A threonine, polar at its tip but set among leucine, isoleucine and valine, marks the middle of the binding site on this response regulator receiver domain from Terriglobus. Its helix and a nearby proline-containing loop face the second and third helices of an 89-residue minibinder.

The target sequence is: MSILRLDGDSAFPPPPHDAVAQFSERSAPRRRRVLVVDDERLITDTVVQILNIHGYDAFGAYSANEAMKLAENFHPDFLLSDVMMPGTNGIELAVAVQEMLPTVQVLLFSGQAGTSQLIENRNLPFALEAKPIHPDKLIKTLENLGRRRR

The starting binder is: DDIFRSRKDIERRKKEVEKLKDDDDFSFEAITEVNDLLYDLWKEYYAYSNNSSSDDDEEDDEEIKEELKELLRPLIDVMQKFADYFRSQ

Predicted complex (target, then binder):
């Protein structure tokens, strides 16, 4: 509790708001964490770099199993996943990650028709975009997803 | 569709990436150029990947896909340079 020292020693504002404000300042916003999942490594790596340029902390995974391990340790705010991957697909990955991390925001990418129907038929709260997506649209989409939870 | 046009486009893009590797411009305009180039490469890559062409050029299509992927590798390095610069600001 030594870090709860009041900077307001030089000012006498009402004490209750200082305690709340200090907690807000001490939990200053970290960069939003994005877990990017695609079995095509170079695609994953380019998406990670787009996100890093735009102020996110992005991490790449190249399979659903790898993504699950990373999600456990890094607690991403966003999961960006390709739908079609060998083994466990991105829809099932997103379900598993959301069960582990209920606040995670999910964006799926697909080049196949009918993916939106599969998501809707299961009432899954996952956003879906077609591949490829322009980096500007990707960033705007993430910004919109982040605001919805406020 | 034309394999020769695609190869000329790849060679042009190789030169584009090489210029970006040596450029010290970190402006929003430079970021826009990188993003647009990346998007163009992704579009072309996915066109070859999603198009299960039945013509005799399937082996040439796979070669083009690999050349496009190889352009992504140095572009990742360019983008890492941008990311590092903005983190240091």
């Amino acid at each position: 509790m030594s870090i709860l020292r009041l900077d307001g020693d030089s000012a006498f504002p009402p004490p209750p708001h200082d305690a709340v404000a200090q907690f807000s300042e001490r939990s200053a916003p970290r960069r939003r964490r994005v877990l990017v999942v695609d079995d095509e490594r170079l695609i994953t790596d380019t998406v990670v770099q787009i996100l890093n340029i735009h102020g996110y902390d992005a991490f790449g995974a190249y399979s659903a199993n790898e993504a699950m391990k990373l999600a456990e340790n890094f607690h991403p705010d966003f999961l960006l996943s390709d739908v079609m991957m060998p083994g466990t697909n991105g829809i099932e990955l997103a379900v598993a990650v959301q069960e582990m991390l209920p606040t995670v925001q999910v964006l799926l990418f697909s080049g196949q028709a009918g993916t939106s129907q599969l998501i809707e038929n299961r009432n899954l709260p996952f956003a879906l975009e077609a591949k490829p997506i322009h980096p500007d649209k990707l960033i705007k989409t993430l910004e919109n997803l982040g605001r919805r939870r406020r | 569709d034309d394999i020769f046009r695609s190869r000329k486009d790849i060679e042009r893009r190789k030169k584009e990436v090489e210029k970006l590797k040596d450029d010290d411009d970190f402006s929003f305009e430079a970021i826009t150029e990188v993003n647009d180039l990346l998007y163009d490469l992704w579009k072309e890559y996915y066109a070859y990947s999603n198009n299960s062409s039945s013509d005799d050029d399937e082996e040439d299509d796979e070669e083009i896909k690999e050349e496009l992927k190889e352009l992504l590798r140095p572009l990742i390095d360019v983008m890492q340079k941008f990311a590092d610069y903005f983190r240091s600001q």

Every structure and outcome here comes from prediction, so the effects on binding are plausible guesses and none has been measured. Each step edits the parent sequence, the best binder so far, and is compared with it.

## Step 1: The loop and a leucine

What does Y39H/K69E/L72N do? Binder Tyr39 lies along the target loop from Pro132 to Pro135, Lys69 touches target Leu42, and Leu72 touches Leu42 and Thr46. The variant ranks far lower. His39 hydrogen-bonds to the Pro132 backbone but covers less of the loop, and Asn72 leaves Thr46. Lost hydrophobic cover may be the cost.

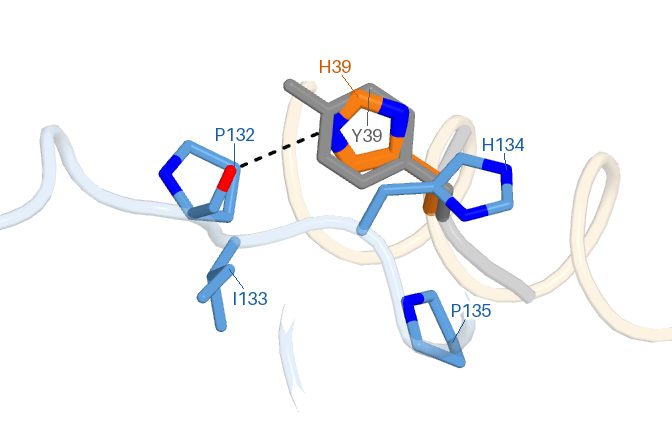
Y39H is overlaid beside Pro132 to Pro135, with the old side chain gray, the new one orange and the target blue. Here and below, any dashes link polar atoms that lie close in one sampled model; a bond that most other predictions lack is treated as absent in the text.

## Step 2: Added rings

How does L38F/K69E/A83F fare? Binder Leu38 rests on target Thr46 and Ile50, Lys69 on Leu42, and Ala83 on Asn52 and Ile53. Predicted binding is much weaker. Phe38 spreads over Thr46 and Val47 as binder Trp42 leaves them, and Phe83 misses Ile53. Glu69 may also sit poorly near the target's acidic Glu40.

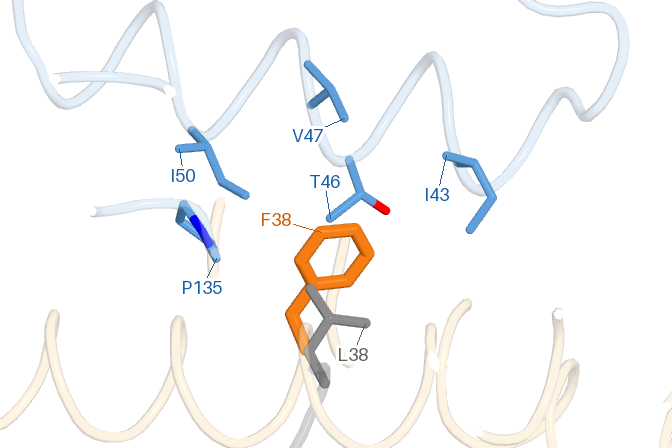
L38F is shown with target Ile43, Thr46, Val47, Ile50 and Pro135.

## Step 3: An amide and an isomer

Does K43Q/I76L matter? Binder Lys43 touches target Pro132, and Ile76 meets Asp45 and Thr46. The variant ranks higher and becomes the parent sequence. Both positions keep their partners, while binder Asn35 gains a hydrogen bond to target Asp136 and Met79 reaches Thr46. Leucine may fit the helix better, or removing a charge near target Lys131 may help.

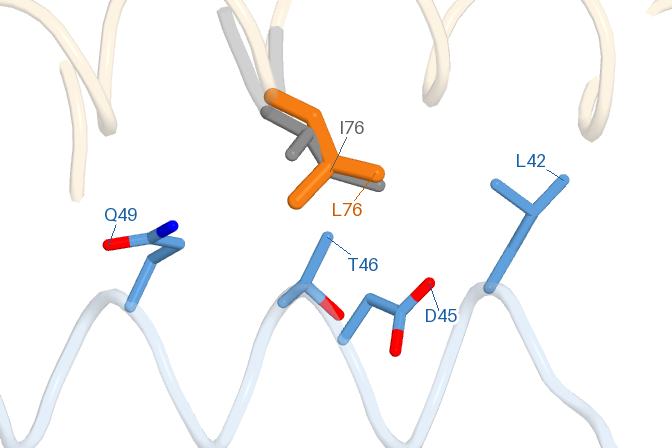
I76L is shown with target Leu42, Asp45, Thr46 and Gln49.

## Step 4: The third helix

What follows from L76F/F82N/F86Y? Binder Leu76 sits on target Asp45 and Thr46, while Phe82 and Phe86 flank Ile53. The result is far inferior by the score, with no reliable placement on the target. A ring may crowd position 76, and more polar side chains probably make poorer neighbours for Ile53.

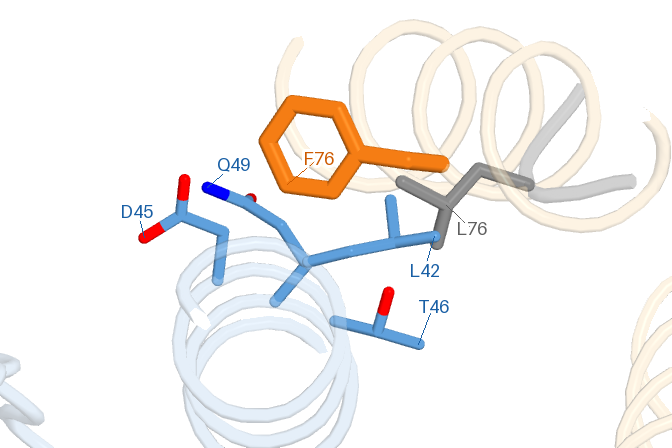
L76F is shown by target Leu42, Asp45, Thr46 and Gln49.

## Step 5: The aromatic face

Where does Y39F/W42L/Y46K lead? Binder Tyr39 covers the target loop, Trp42 hydrogen-bonds to Thr46 and touches Val47 and Pro135, and Tyr46 meets Ile43, Lys131 and Pro132. The design ranks much lower, and its docking is uncertain. Leucine probably cannot span helix and loop as tryptophan does, though the other edits may contribute.

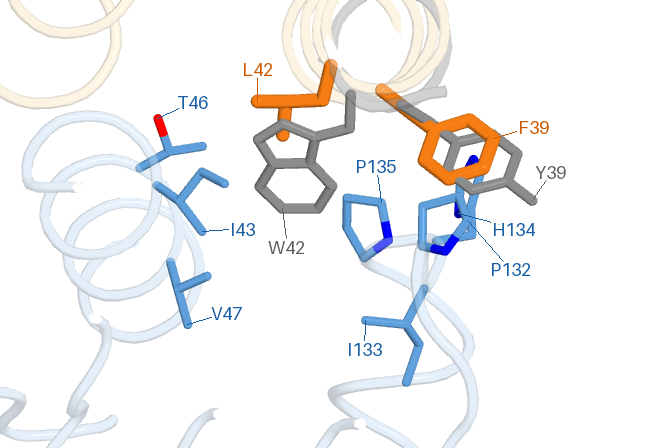
Y39F and W42L are shown by target Thr46, Val47 and Pro132 to Pro135.

## Step 6: The tyrosines

And Y39F/Y46E? Both binder tyrosines touch target Pro132, with Tyr46 also against Ile43 and Lys131. The ranking is essentially unchanged, so the parent sequence stays. Phe39 retains most loop contacts, and Glu46 keeps Pro132 despite lying near acidic Glu40. Binder Trp42 loses its hydrogen bond to target Thr46, apparently at little cost. This points toward W42L as the previous step's main problem.

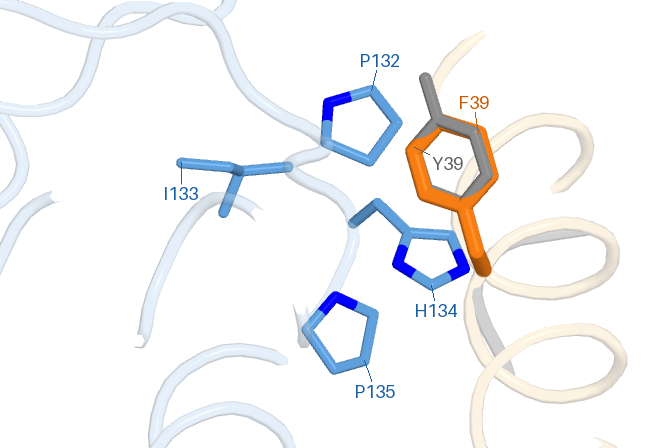
Y39F is overlaid beside target Pro132 to Pro135.

## Step 7: Neighbours on the second helix

What comes of L38V/Y39K? Binder Leu38 touches target Thr46 and Ile50, and Tyr39 lines the loop. Predicted binding is far weaker, and no convincing complex emerges. Valine may fall short of the target helix, while lysine lacks a flat face to lay against prolines.

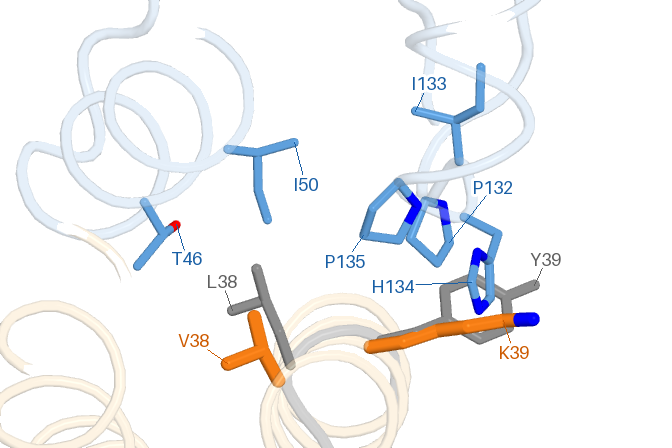
L38V and Y39K are laid onto the earlier pose by target Thr46, Ile50 and Pro132 to Pro135.

## Step 8: Two aliphatic positions

How about I31T/L38M? Binder Ile31 contacts target Ile53, and Leu38 contacts Thr46 and Ile50. This pair ranks far lower. Thr31 only grazes Ile53; Met38 keeps its partners and adds Pro135, but the hydrogen bonds to target Asp136 and Thr46 vanish. Either thinner cover on Ile53 or methionine's flexibility could be responsible.

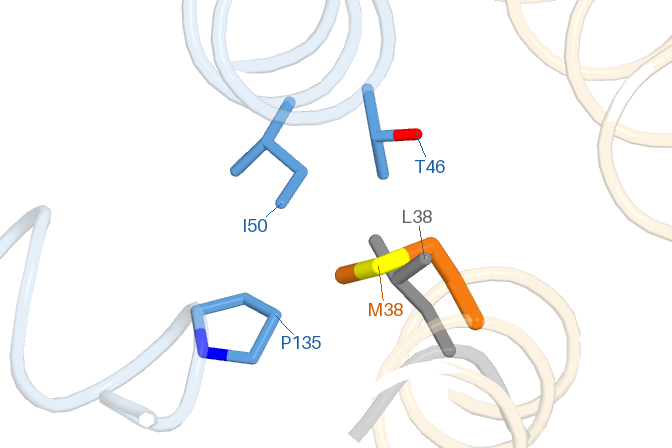
L38M is shown with target Thr46, Ile50 and Pro135.

## Step 9: Trading bulk

What is the effect of F28A/A83L? Binder Phe28 has no lasting target contact, and Ala83 now touches only Asn52. The variant is superior by the score, and both edits carry forward. Leu83 reaches target Ile53 as well, while Ala28 stays off the interface. Added hydrophobic packing is the likelier cause, although neither edit is tested alone.

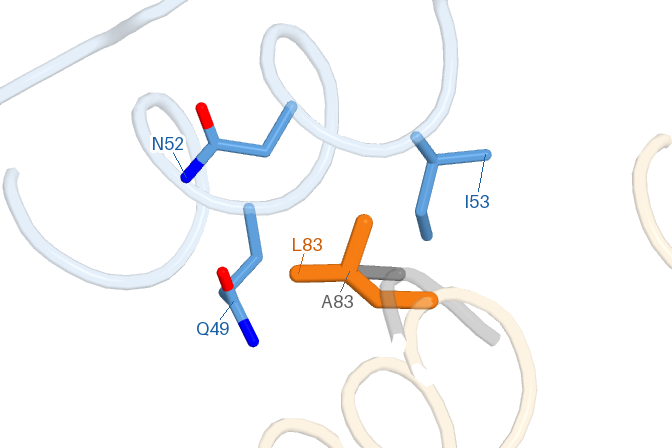
A83L is shown with target Gln49, Asn52 and Ile53.

## Step 10: Charges and a ring

What does T32R/L38F/Q80K bring? Binder Thr32 is clear of the target, Leu38 rests on Thr46 and Ile50, and Gln80 hydrogen-bonds to Gln49. Predicted binding is about the same, and nothing is kept. Lys80 merely brushes Gln49 and Arg32 finds no partner. Phe38 adds target Ile43 and Val47 as binder Trp42 shifts toward the loop, so gains and losses may cancel.

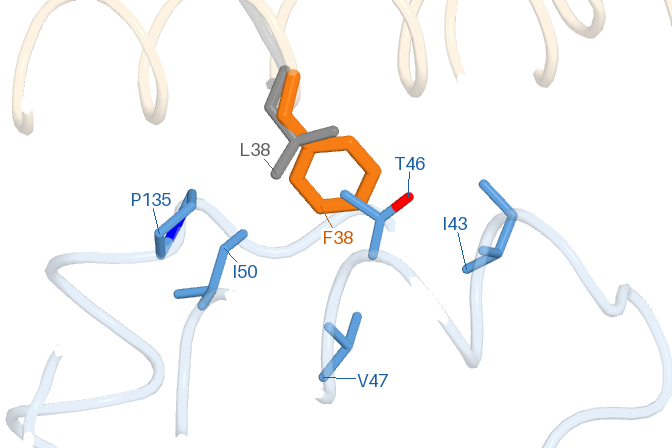
L38F is shown among target Ile43, Thr46, Val47 and Ile50.

## Step 11: Smaller side chains

How does W42Y/F82M compare? Binder Trp42 bridges target Thr46 and Val47 to Pro132 and Pro135, and Phe82 leans on Ile53. The variant is much inferior by the score. Tyr42 touches the target helix but neither proline, and Met82 scarcely reaches Ile53. A single ring seems too small to bridge the site, though either edit could matter.

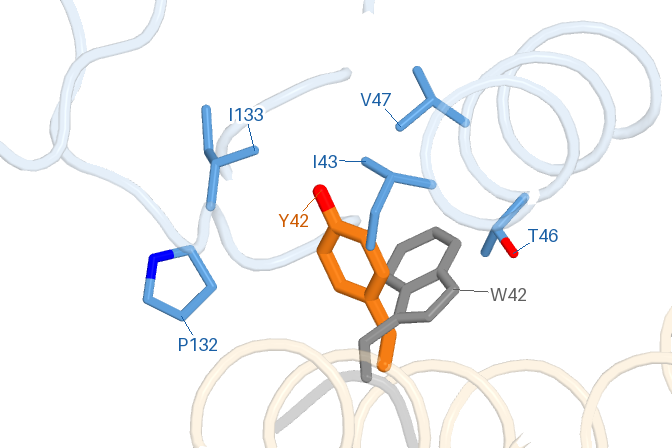
W42Y is overlaid by target Ile43, Thr46, Val47, Pro132 and Ile133.

## Step 12: Moving charges

What happens with T32R/S49K/K69L? Binder Thr32 and Ser49 make no regular contact, while Lys69 touches target Leu42 and forms a salt bridge with Glu40. The design ranks higher, and all three edits join the parent sequence. Leu69 packs against Glu40, Leu42 and Ile43; Arg32 remains free, and Lys49 sits near the like-charged target Lys131. Hydrophobic contact plausibly outweighs the lost salt bridge.

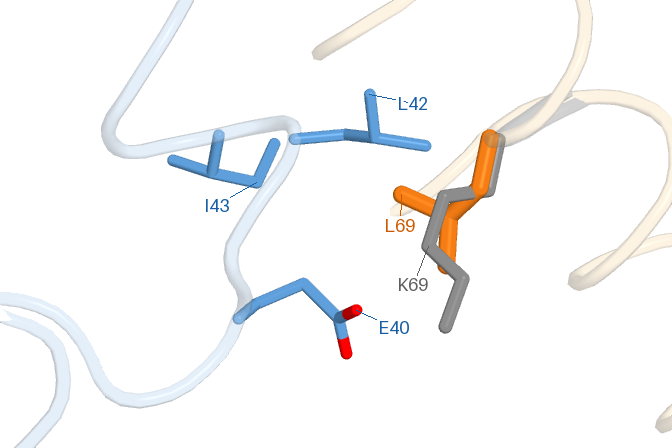
K69L is shown with target Glu40, Leu42 and Ile43.

## Step 13: An acid and a ring

Does N35E/L38F change things? Binder Asn35 touches target Pro135 and hydrogen-bonds to Asp136, and Leu38 meets Thr46 and Ile50. The two designs are level by the score, so the parent sequence stands. Glu35 bonds to target His54 instead, and Phe38 again covers Thr46 as binder Trp42 withdraws. These look like even trades, suggesting that step 2 suffered from its other edits.

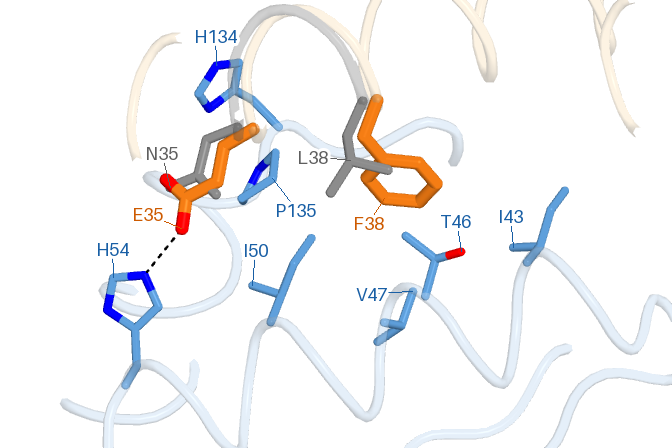
N35E and L38F are shown with target Thr46, Val47, Ile50, His54 and Pro135.

## Step 14: Across both helices

What about Y39F/L72M/Q80K? Binder Tyr39 lines target Pro132 to His134, Leu72 touches Leu42 and Thr46, and Gln80 bonds to Gln49. Predicted binding is considerably weaker. Phe39 holds the loop, but Lys80 hardly meets Gln49, and both Met72 and binder Trp42 lose Thr46. Since the other two edits appeared in neutral steps, suspicion falls on L72M.

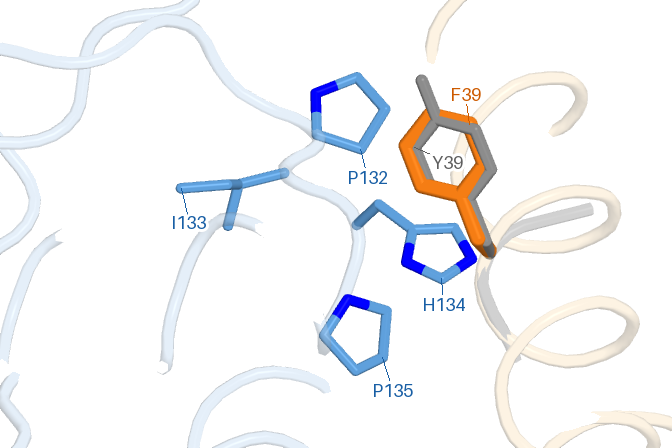
Y39F is shown beside target Pro132 to Pro135.

## Step 15: Acids at the loop

What results from Y39D/Q43E/L69F? Binder Tyr39 and Gln43 share target Pro132, and Leu69 covers Glu40, Leu42 and Ile43. The variant ranks far lower. The binder shifts, and none of the new residues keeps a stable contact. Carboxylates probably suit the loop's nonpolar surface poorly, and Phe69 may be too bulky.

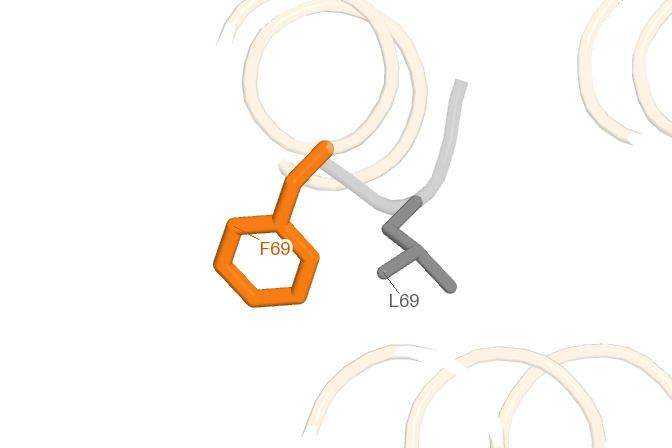
L69F is overlaid on the new pose, with no target residue near enough to draw.

## Step 16: Ring and thioether

How does Y39F/L72M do with Gln80 retained? Binder Tyr39 lies on the target loop, and Leu72 on Leu42 and Thr46. It is far inferior by the score. Phe39 keeps its contacts, while Met72 exchanges Thr46 for Ile43. Q80K is therefore not needed for the drop, and leucine's shape probably matters at 72, though Y39F may cost more in this parent sequence.

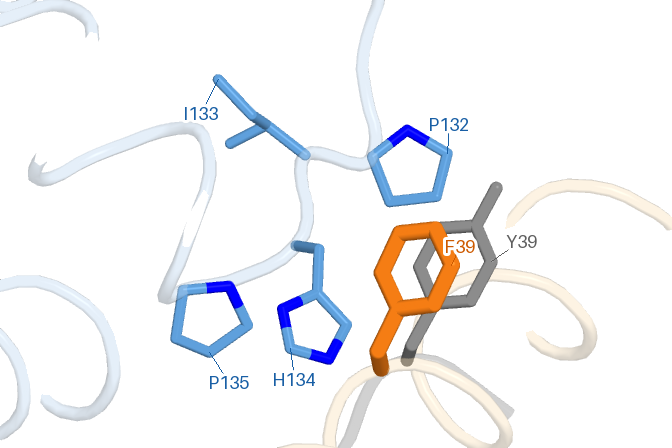
Y39F is shown against target Pro132, Ile133, His134 and Pro135.

## Step 17: Shorter side chains

Where does I31S/L69T/L72V land? Binder Ile31 now just skims target Ile53 and His54, Leu69 covers Glu40, Leu42 and Ile43, and Leu72 meets Leu42 and Thr46. Predicted binding is much weaker. The binder moves, Ser31 loses contact, Thr69 only brushes Leu42, and Val72 retains Thr46 alone. Uncovering target Leu42 is a likely cause.

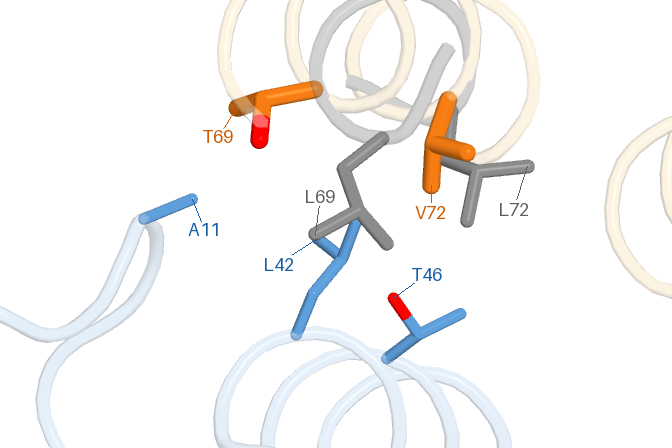
L69T and L72V are overlaid by target Leu42 and Thr46.

## Step 18: Polar replacements

What does Y46Q/Q80R produce? Binder Tyr46 touches target Ile43, Lys131 and Pro132, and Gln80 hydrogen-bonds to Gln49. This variant ranks much lower. Gln46 loses Ile43, Arg80 only grazes Gln49, and binder Trp42 leaves target Thr46 and Pro135. Similar losses occurred in neutral steps, so the contacts do not explain the drop.

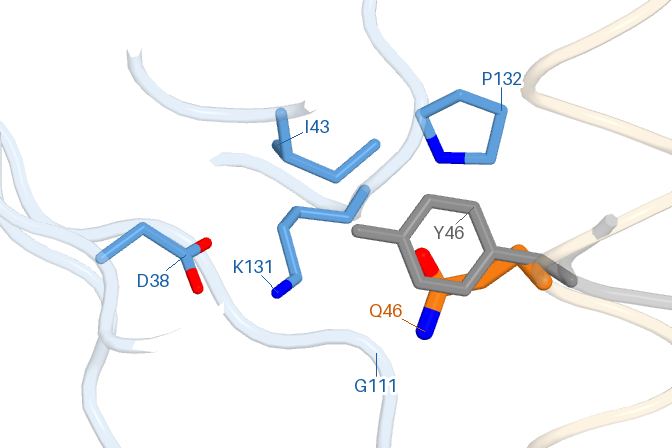
Y46Q is shown with target Asp38, Ile43, Lys131 and Pro132.

## What the target wants

The best design comes from step 12 and carries F28A/T32R/K43Q/S49K/K69L/I76L/A83L. It ranks far higher than the start, with a confidently predicted interface.

Its sequence is: DDIFRSRKDIERRKKEVEKLKDDDDFSAEAIREVNDLLYDLWQEYYAYKNNSSSDDDEEDDEEIKEELLELLRPLLDVMQKFLDYFRSQ

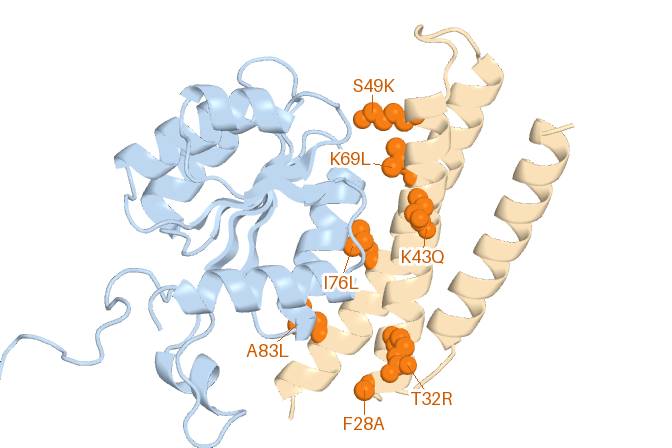
The final complex shows the target in pale blue and the binder in pale orange, with changed side chains as orange spheres.

The predictions favor broad hydrophobic cover of the target helix and loop, although edits always came in groups and individual roles are inferred. On the binder's second helix, they favor tryptophan at 42, bridging target Thr46 and the prolines; tyrosine, or perhaps phenylalanine, at 39 along the loop; and leucine or phenylalanine at 38 over Ile50. On the third, they favor leucines at 69, 72 and 76 along target Leu42 to Thr46, with Met79, Phe82, Leu83 and Phe86 around Ile53.

Individual polar contacts look more negotiable, including the hydrogen bonds to target Thr46, Gln49 and Asp136. The changes to avoid, judging by the variants that ranked lower, are charge at binder position 39, smaller residues at 42 or 31, replacement of Leu72, rings at 69, 76 or 83, and loss of the ring at 82.